Designing a minibinder for peptide deformylase

The target is peptide deformylase from Alkalispirochaeta.

Target sequence: MISLVYHPDERLVTPAEPLAEITAATAELATAMVQTMVRANGIGLAGPQVGRMERLFVVGLPDEPPRVFINPRITARSPDEEKYEEGCLSIPGVYANVLRPRAIAIDAWDAQGNPFSLEAEGLLARVILHEYDHLEGVLFVDYLPQRRRDRLLRSYRKPESSEV

Starting binder sequence: MEYLVLINGEERRIFKSEKEVDEFLKDFFEKEMERVKREIKRPKDYGGVVVGIFRIDEEGKLIFLRIERRSLNPYTEDGRINF

This is the structural model for those sequences.
């Protein structure tokens, strides 16, 4: 099982690189990422969060098949936005409201190497945007005013081991 | 034509048909959920199970088909969500 990367690890604030090729190894990685996500009770997980600086992430909404997004590109964002409380597997115990578009459009490749387009709204749109940010080296706490982020993170302690 | 079933990123099983894969998975998940019912006291104590399914072509190349999973509750004990 692949271990989680925890804040303040540099990989979480470093943009990931596009994959030049989608192979069986890519799909094996995605499967392992879904396992880490499920074991940690999360609904999304991005490559940087497992130390893979590649542009891919997985999403697993309750009672839905897992989704794999490779080399994603957000093509549209609704002007309508909503605040919602977010947490991150890489910053355990930290939660904050984040304002995000209610709907998006995204192009990506799946784990079979096939391109696809998706329109998403609500929780699906939000988790996609959260994971997409990880590929850009952006954490959800980065949306907070600096004083609020610093206060929130002052009590945060990086886990001593990769427990999930 | 053969099929690879990768269980929790560790155990590898090979089958000769998709029917055999489906039969294996049905039995595997039934047994897993019976174990969970018997042994898991709180949803957070269950780490889930994830299975990757591939087809192996005549050249030995893996072709990804799908991911299946069983899990209990993706929410924290206080109803929050880790994205």
């Amino acid at each position: 099982m692949i271990s989680l990367v925890y804040h303040p690890d540099e990989r979480l604030v470093t943009p990931a690189e596009p994959l030049a090729e989608i192979t069986a190894a890519t799909a094996e990685l995605a499967t392992a990422m879904v396992q880490t996500m499920v074991r940690a009770n999360g609904i999304g997980l991005a490559g940087p969060q497992v130390g893979r600086m590649e542009r891919l992430f997985v999403v697993g909404l309750p009672d839905e098949p897992p989704r794999v997004f490779i080399n994603p590109r957000i093509t549209a964002r609704s002007p309508d936005e909503e605040k919602y409380e977010e947490g991150c597997l890489s910053i355990p115990g930290v939660y904050a409201n984040v304002l995000r578009p209610r709907a998006i459009a995204i192009d990506a490749w799946d784990a079979q190497g096939n391109p696809f387009s998706l329109e998403a709204e609500g929780l699906l749109a939000r988790v996609i945007l959260h994971e997409y940010d990880h590929l850009e080296g952006v954490l959800f706490v980065d949306y907070l005013p600096q004083r609020r982020r610093d206060r929130l993170l002052r009590s945060y302690r990086k886990p001593e081991s990769s427990e999930v | 034509m053969e099929y690879l079933v990768l269980i929790n990123g560790e155990e590898r099983r090979i089958f000769k048909s998709e029917k055999e894969v489906d039969e294996f998975l049905k039995d595997f998940f039934e047994k897993e959920m019976e174990r969970v019912k018997r042994e898991i006291k709180r949803p957070k104590d269950y780490g889930g199970v994830v299975v990757g399914i591939f087809r192996i072509d005549e050249e030995g190349k893996l072709i990804f088909l799908r991911i299946e999973r069983r899990s209990l509750n993706p929410y924290t004990e206080d109803g929050r969500i880790n994205f």

All structures and outcomes here are computed predictions, and none has been measured in the laboratory.

1. Problem: The starting binder is the first template, the design to beat. Does L62→F/I81→P leave the target more firmly bound? Solution: No, less firmly, by prediction. On a binder strand, L62 rests against target A24, whereas F62 only grazes A24 and E28. In the binder's tail, I81 touches target I43 and Y84 and forms a backbone hydrogen bond with G87, while P81 keeps only Y84. Proline has no backbone NH to donate, which may explain the lost bond, but either substitution could be costly.

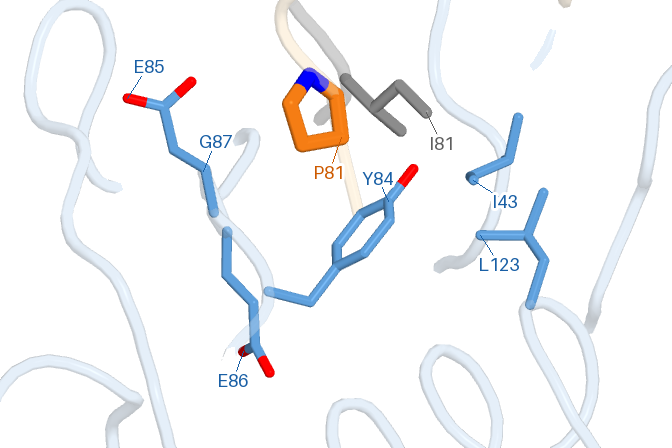
I81→P near target I43, Y84 and G87, with the old side chain gray, the new one orange and target residues blue. Throughout, dashed lines are the polar contacts of just the one model drawn; the text goes by what most predictions agree on, which may be fewer bonds.

2. Problem: Hypothetically, would G47→Q/F54→N make binding worse or better? Solution: Much worse, with no reliable complex predicted. In the template, loop residue G47 skims target V38 and R39, and strand residue F54 lies against target A27 and E28. A small, polar asparagine probably covers that helix poorly, though the glutamine may share the blame.

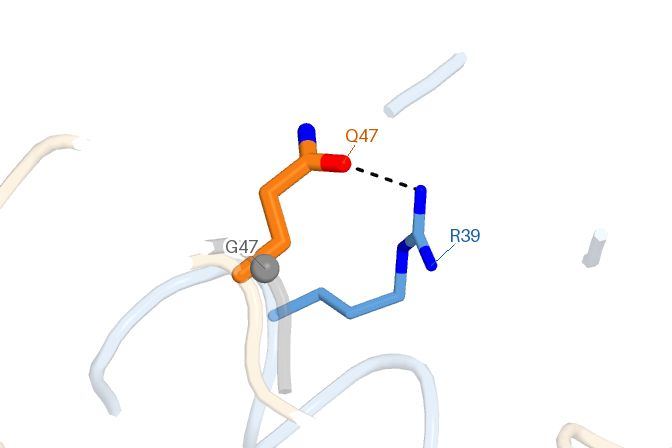
G47→Q beside target R39.

3. Problem: Would the V50→H/F83→A variant bind less well than the template? Solution: Yes, far less well, and the model cannot place it with confidence. Strand residue V50 normally meets target V34, Q35 and V38. The binder's last residue, F83, nestles among target I43, Y84, E86, L123, R126, V127 and H130. Alanine would leave that pocket mostly empty and histidine may crowd the helix, but their effects cannot be separated here.

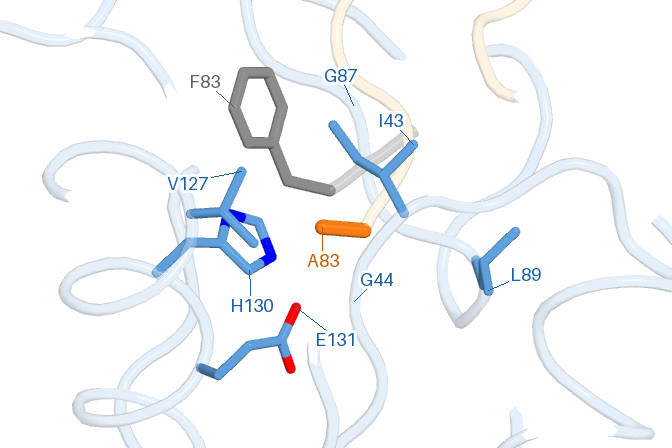
F83→A among target I43, L89, V127 and H130.

4. Problem: Does V50→Y alone give a firmer hold on the target? Solution: No, the predicted hold is far weaker, with no dependable docking arrangement. V50 fits against target V34, Q35 and V38, and its backbone hydrogen-bonds to Q35. Both variants with a ring here fare badly, suggesting that the strand lies too close to the helix for anything much larger than valine.

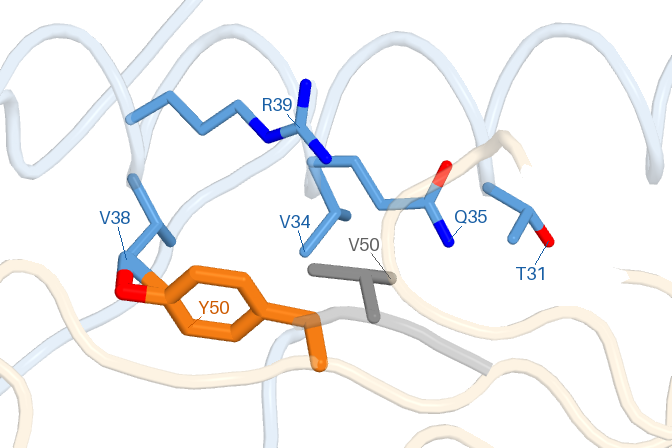
V50→Y facing target V34, Q35 and V38.

5. Problem: Would R70→L hurt binding or help it? Solution: It is predicted to help, and this variant becomes the template. R70, on a binder strand, merely brushes target V38, and L70 has no lasting contact with the target, so the contacts do not explain the gain. Leucine may stabilize the strand, or it may help to remove a positive charge.

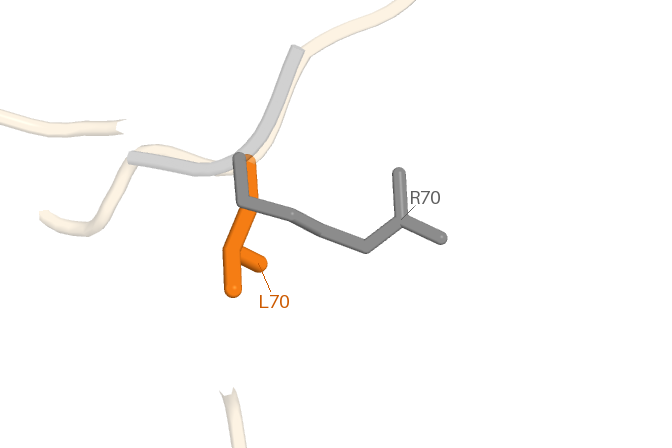
R70→L, with no target residue close enough to draw.

6. Problem: Would the N73→L variant bind less well than the new template? Solution: Yes, far less well in the prediction. Loop residue N73 lightly touches target N41, and L73 loses even that. So faint a contact hardly accounts for the drop. Leucine may instead disturb the loop that positions binder P74 against target I43 and P62.

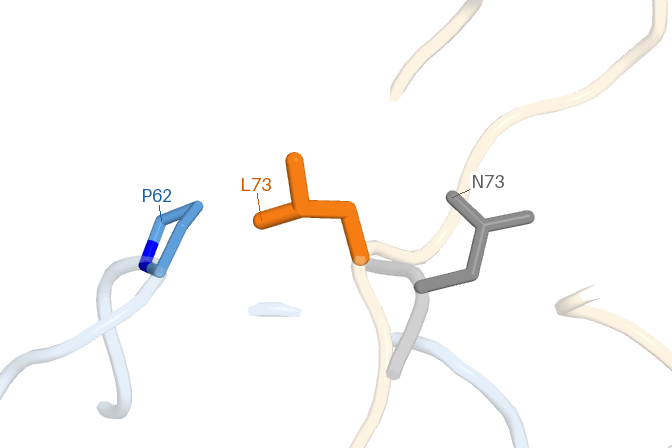
N73→L near target P62.

7. Problem: Does G47→E secure the target more firmly? Solution: No, the model expects weaker binding. Where glycine only skims target V38 and R39, E47 leans against R39 and forms a salt bridge with it. Elsewhere, however, binder R80 loses its close fit against target E85. An exposed salt bridge often adds little, and this loop may need glycine's flexibility more.

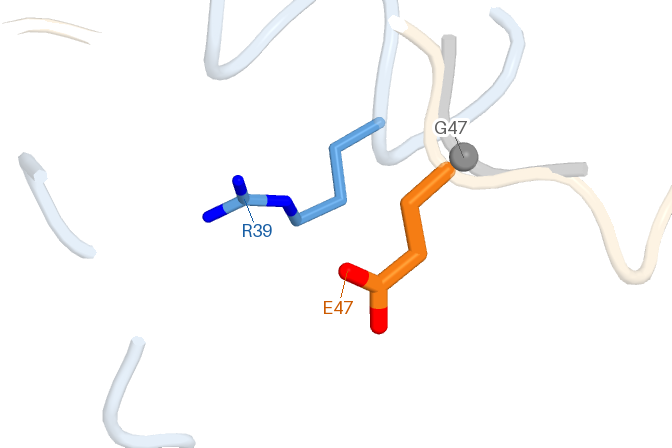
G47→E next to target R39.

8. Problem: Suppose the binder carries I67→V: is binding worse or better? Solution: Much worse, as modelled. Strand residue I67 reaches target T31, V34 and P66, while V67 keeps T31 and P66 but falls short of V34. Valine is just one carbon smaller, so this largely nonpolar patch appears to need filling completely.

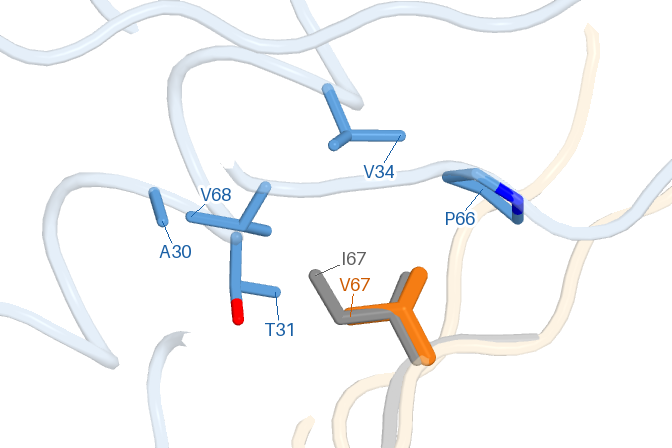
I67→V among target T31, V34 and P66.

9. Problem: Would L65→I/R80→F weaken binding relative to the template? Solution: Yes, the predicted loss is large. The backbone of strand residue L65 hydrogen-bonds to target Q112, and I65 does not. In the tail, F80 lies against target E85 and Y95 as R80 does, but cannot form the salt bridge to E85. Binder N8 also loses its hydrogen bond to target Q35, and binder N82 loses its contact with G87 and its bond to C88. The interface seems to loosen widely, and either substitution could be responsible.

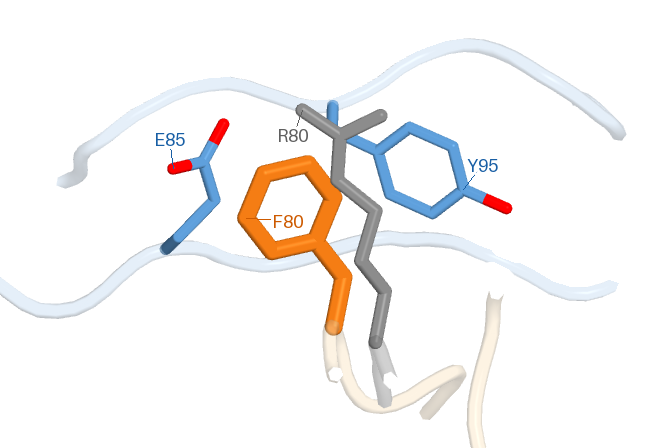
R80→F beside target E85 and Y95.

10. Problem: Is the target held more firmly with N73→H? Solution: No, far less firmly, according to the model. Like asparagine, H73 just grazes target N41, but binder R80 no longer sits snugly against target E85. Histidine is polar too, so polarity alone does not seem to satisfy this loop position.

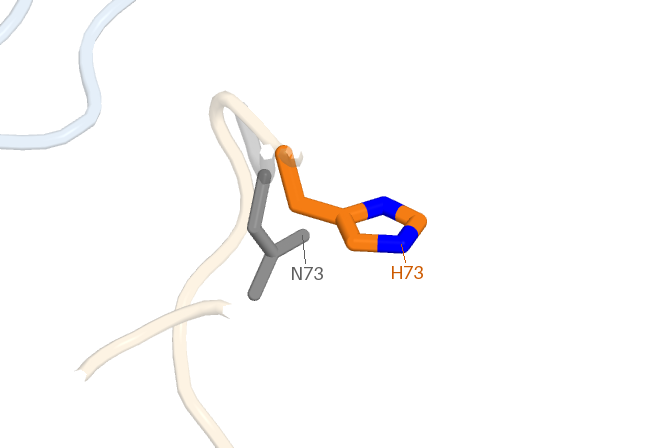
N73→H, with no target residue within drawing range.

11. Problem: Would N73→M change binding for the worse or the better? Solution: For the worse, though the predicted loss is smaller than with leucine or histidine. M73 retains the faint touch on target N41, and binder R80 again loses its close fit with target E85. Extra bulk may strain the loop, with flexible methionine being easier to accommodate.

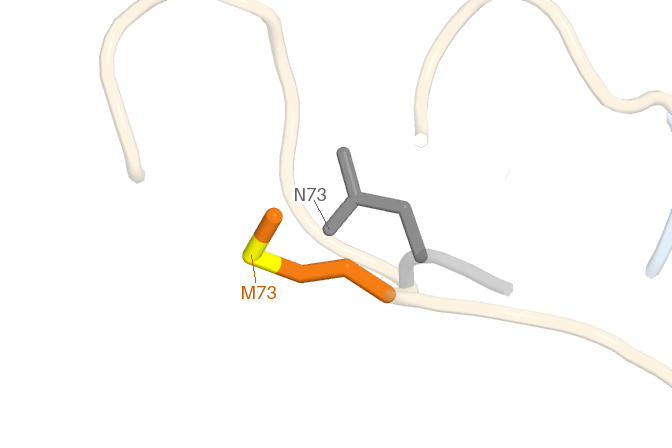
N73→M, shown without target residues because none is near enough.

12. Problem: Would the Y75→V variant bind less well than the template? Solution: No, it is expected to bind about as well, and the template keeps Y75. This loop residue touches target P62 in the starting design, but has no persistent target contact in the current template. Neither does V75, which may be why the ring is dispensable.

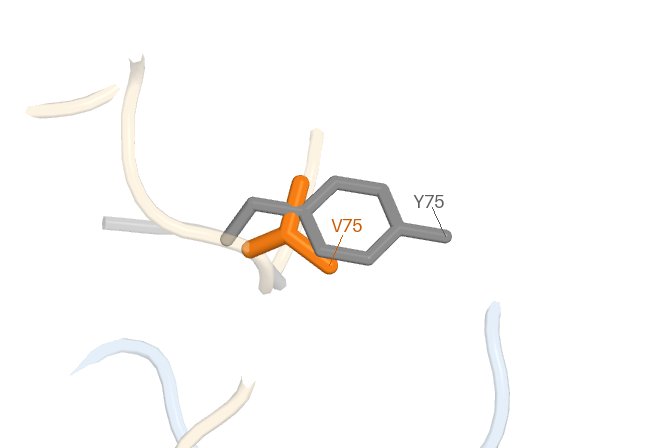
Y75→V, with no target residue near enough to show.

13. Problem: Does F64→M tighten the hold on the target? Solution: No, the computed hold is much weaker. Strand residue F64 sits against target A27, A111 and Q112. M64 preserves the contacts with both alanines and the backbone hydrogen bond to Q112, but no longer lies against Q112. A broad, rigid ring probably covers this site better than a slender, flexible chain.

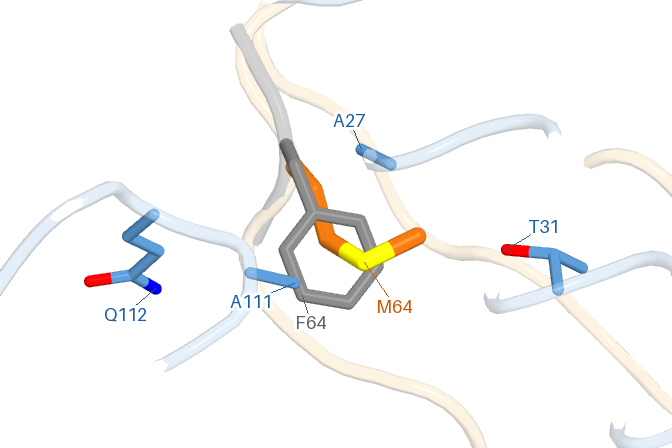
F64→M among target A27, A111 and Q112.

14. Problem: Hypothetically, would G47→W/F64→Q make a worse binder or a better one? Solution: A much worse one, for which no trustworthy complex is predicted. Glutamine puts a polar group where F64 covers target A27 and A111, and tryptophan adds great bulk where G47 passes target V38 and R39. Both positions have already suffered from single substitutions, so both may contribute.

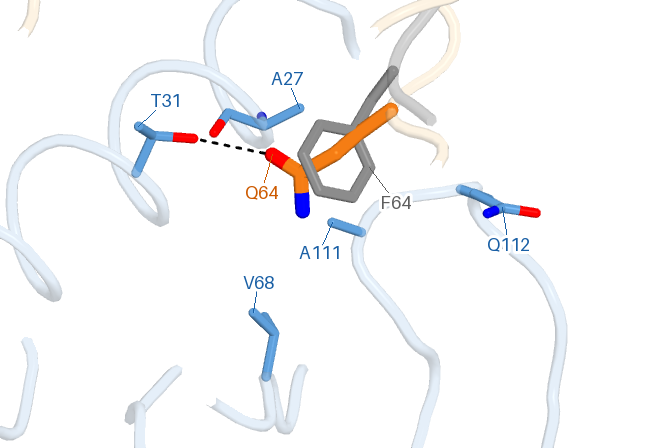
F64→Q near target A27, A111 and Q112.

15. Problem: Would the G9→Q/N73→S variant bind less well than the template? Solution: No, it is predicted to bind far better, and both substitutions join R70→L in the template. Loop residue G9 scarcely reaches target Q35, whereas Q9 settles against A32 and Q35 on the helix. S73 brushes target N41 just as N73 does. Glutamine adds contact surface and the smaller serine may ease its loop, but neither is tested alone, so the credit belongs to the pair.

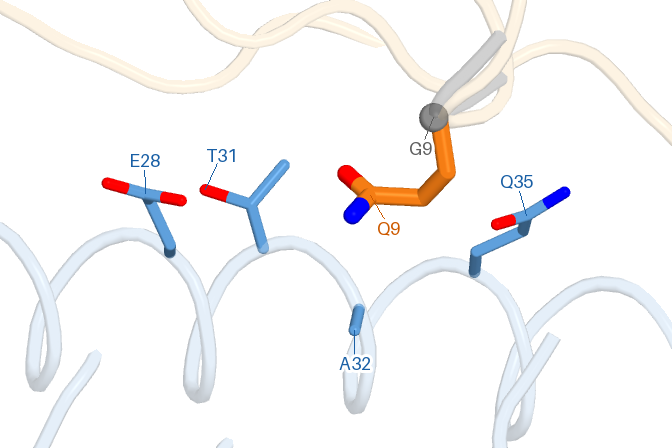
G9→Q alongside target A32 and Q35.

16. Problem: Does Q9→R bind the target more firmly than this template does? Solution: No, the prediction is much weaker binding. R9 still meets target A32 but gives up the contact that Q9 makes with Q35. A neutral amide of moderate length seems to suit this part of the helix better than a long, charged side chain.

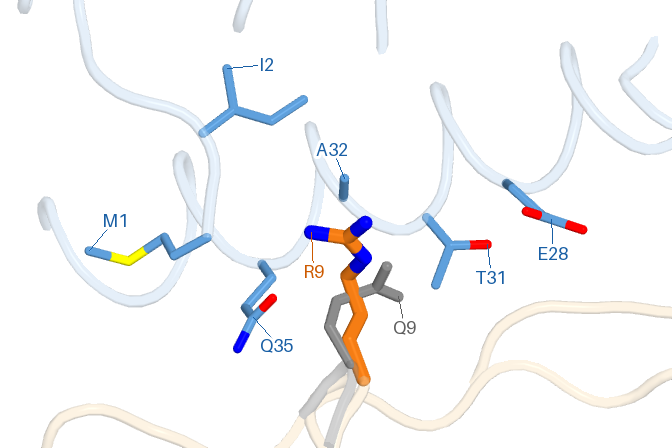
Q9→R near target E28, A32 and Q35.

17. Problem: Would T76→S/N82→L worsen binding or improve it? Solution: The model says it worsens greatly. In the binder loop, S76 loses the faint touch of T76 on target Y95. L82 keeps the backbone bond to target I43 and the contacts with G87 and L89, and adds Y95, but loses both the contact with C88 and the hydrogen bond to its backbone. Binder Y75 and I81 gain contacts with target P62 and Y84, respectively, while binder R80 fits less closely against E85. Leucine's inability to hydrogen-bond through its side chain is a plausible cause, though it is not isolated.

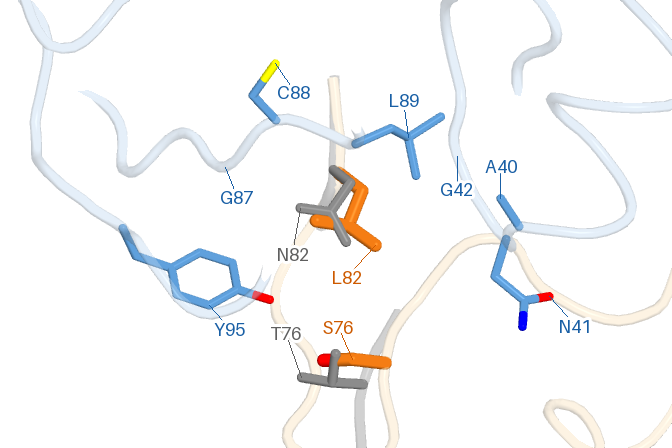
N82→L and T76→S, with target G87, C88, L89 and Y95.

18. Problem: Would the N8→T/Q9→L variant bind less well than the template? Solution: Yes, far less well by prediction. T8 loses the backbone hydrogen bond from N8 to target Q35, and L9 touches A32 but not Q35. The binder appears to shift: its I7 now bonds to Q35 and its L6 meets target E28 and T31, while its I67, R69 and N82 lose contact with target T31, G60 and G87, respectively. The new contacts do not seem to repay the losses, and either substitution may drive the shift.

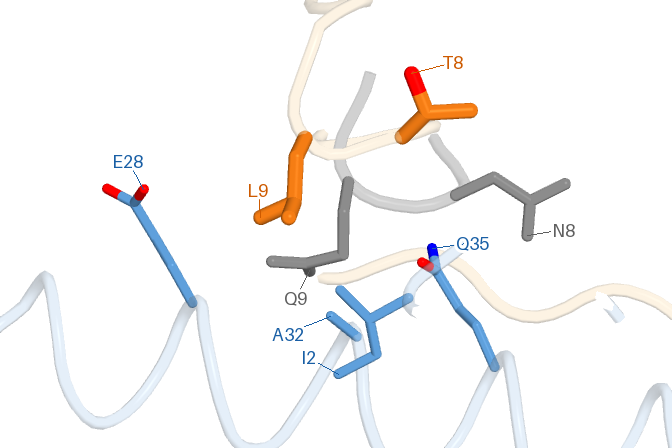
N8→T/Q9→L near target E28, A32 and Q35, with the template superimposed on the variant's pose.

The best design overall is variant 15, carrying G9→Q/R70→L/N73→S. It is predicted to bind far better than the starting binder, with a confidently modelled interface.

Final binder sequence: MEYLVLINQEERRIFKSEKEVDEFLKDFFEKEMERVKREIKRPKDYGGVVVGIFRIDEEGKLIFLRIERLSLSPYTEDGRINF

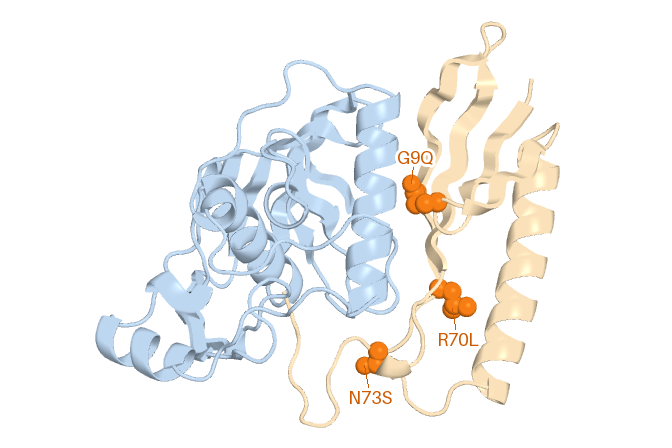
The whole final complex, with the target pale blue, the binder pale orange and the side chains that differ from the start as orange spheres.

Along the target helix from A27 to V38 and the neighboring P66, A111 and Q112, the predictions favor closely fitted nonpolar side chains: a compact valine at binder position 50, an aromatic ring at 64 and a full-length isoleucine at 67. Binder N8 and Q9 engage target Q35, with glutamine preferred to arginine at 9. F54 covers target E28, and R69 hydrogen-bonds to the backbone of target L61 and E64, although neither is varied alone.

At the binder's tail, the favored designs keep a positive R80 for target E85, a backbone at 81 able to bond with G87, a polar N82 for the backbone of C88, and an aromatic F83 in the pocket around I43, L123, V127 and H130. These preferences are less certain because they come from paired substitutions. At the margins, the predictions favor glycine at binder position 47, leucine over arginine at 70 and a small polar residue at 73, while 75 tolerates valine. They disfavor rings at 50, added bulk at 47 or 73, smaller side chains at 64 or 67, and new contacts that come at the expense of established ones.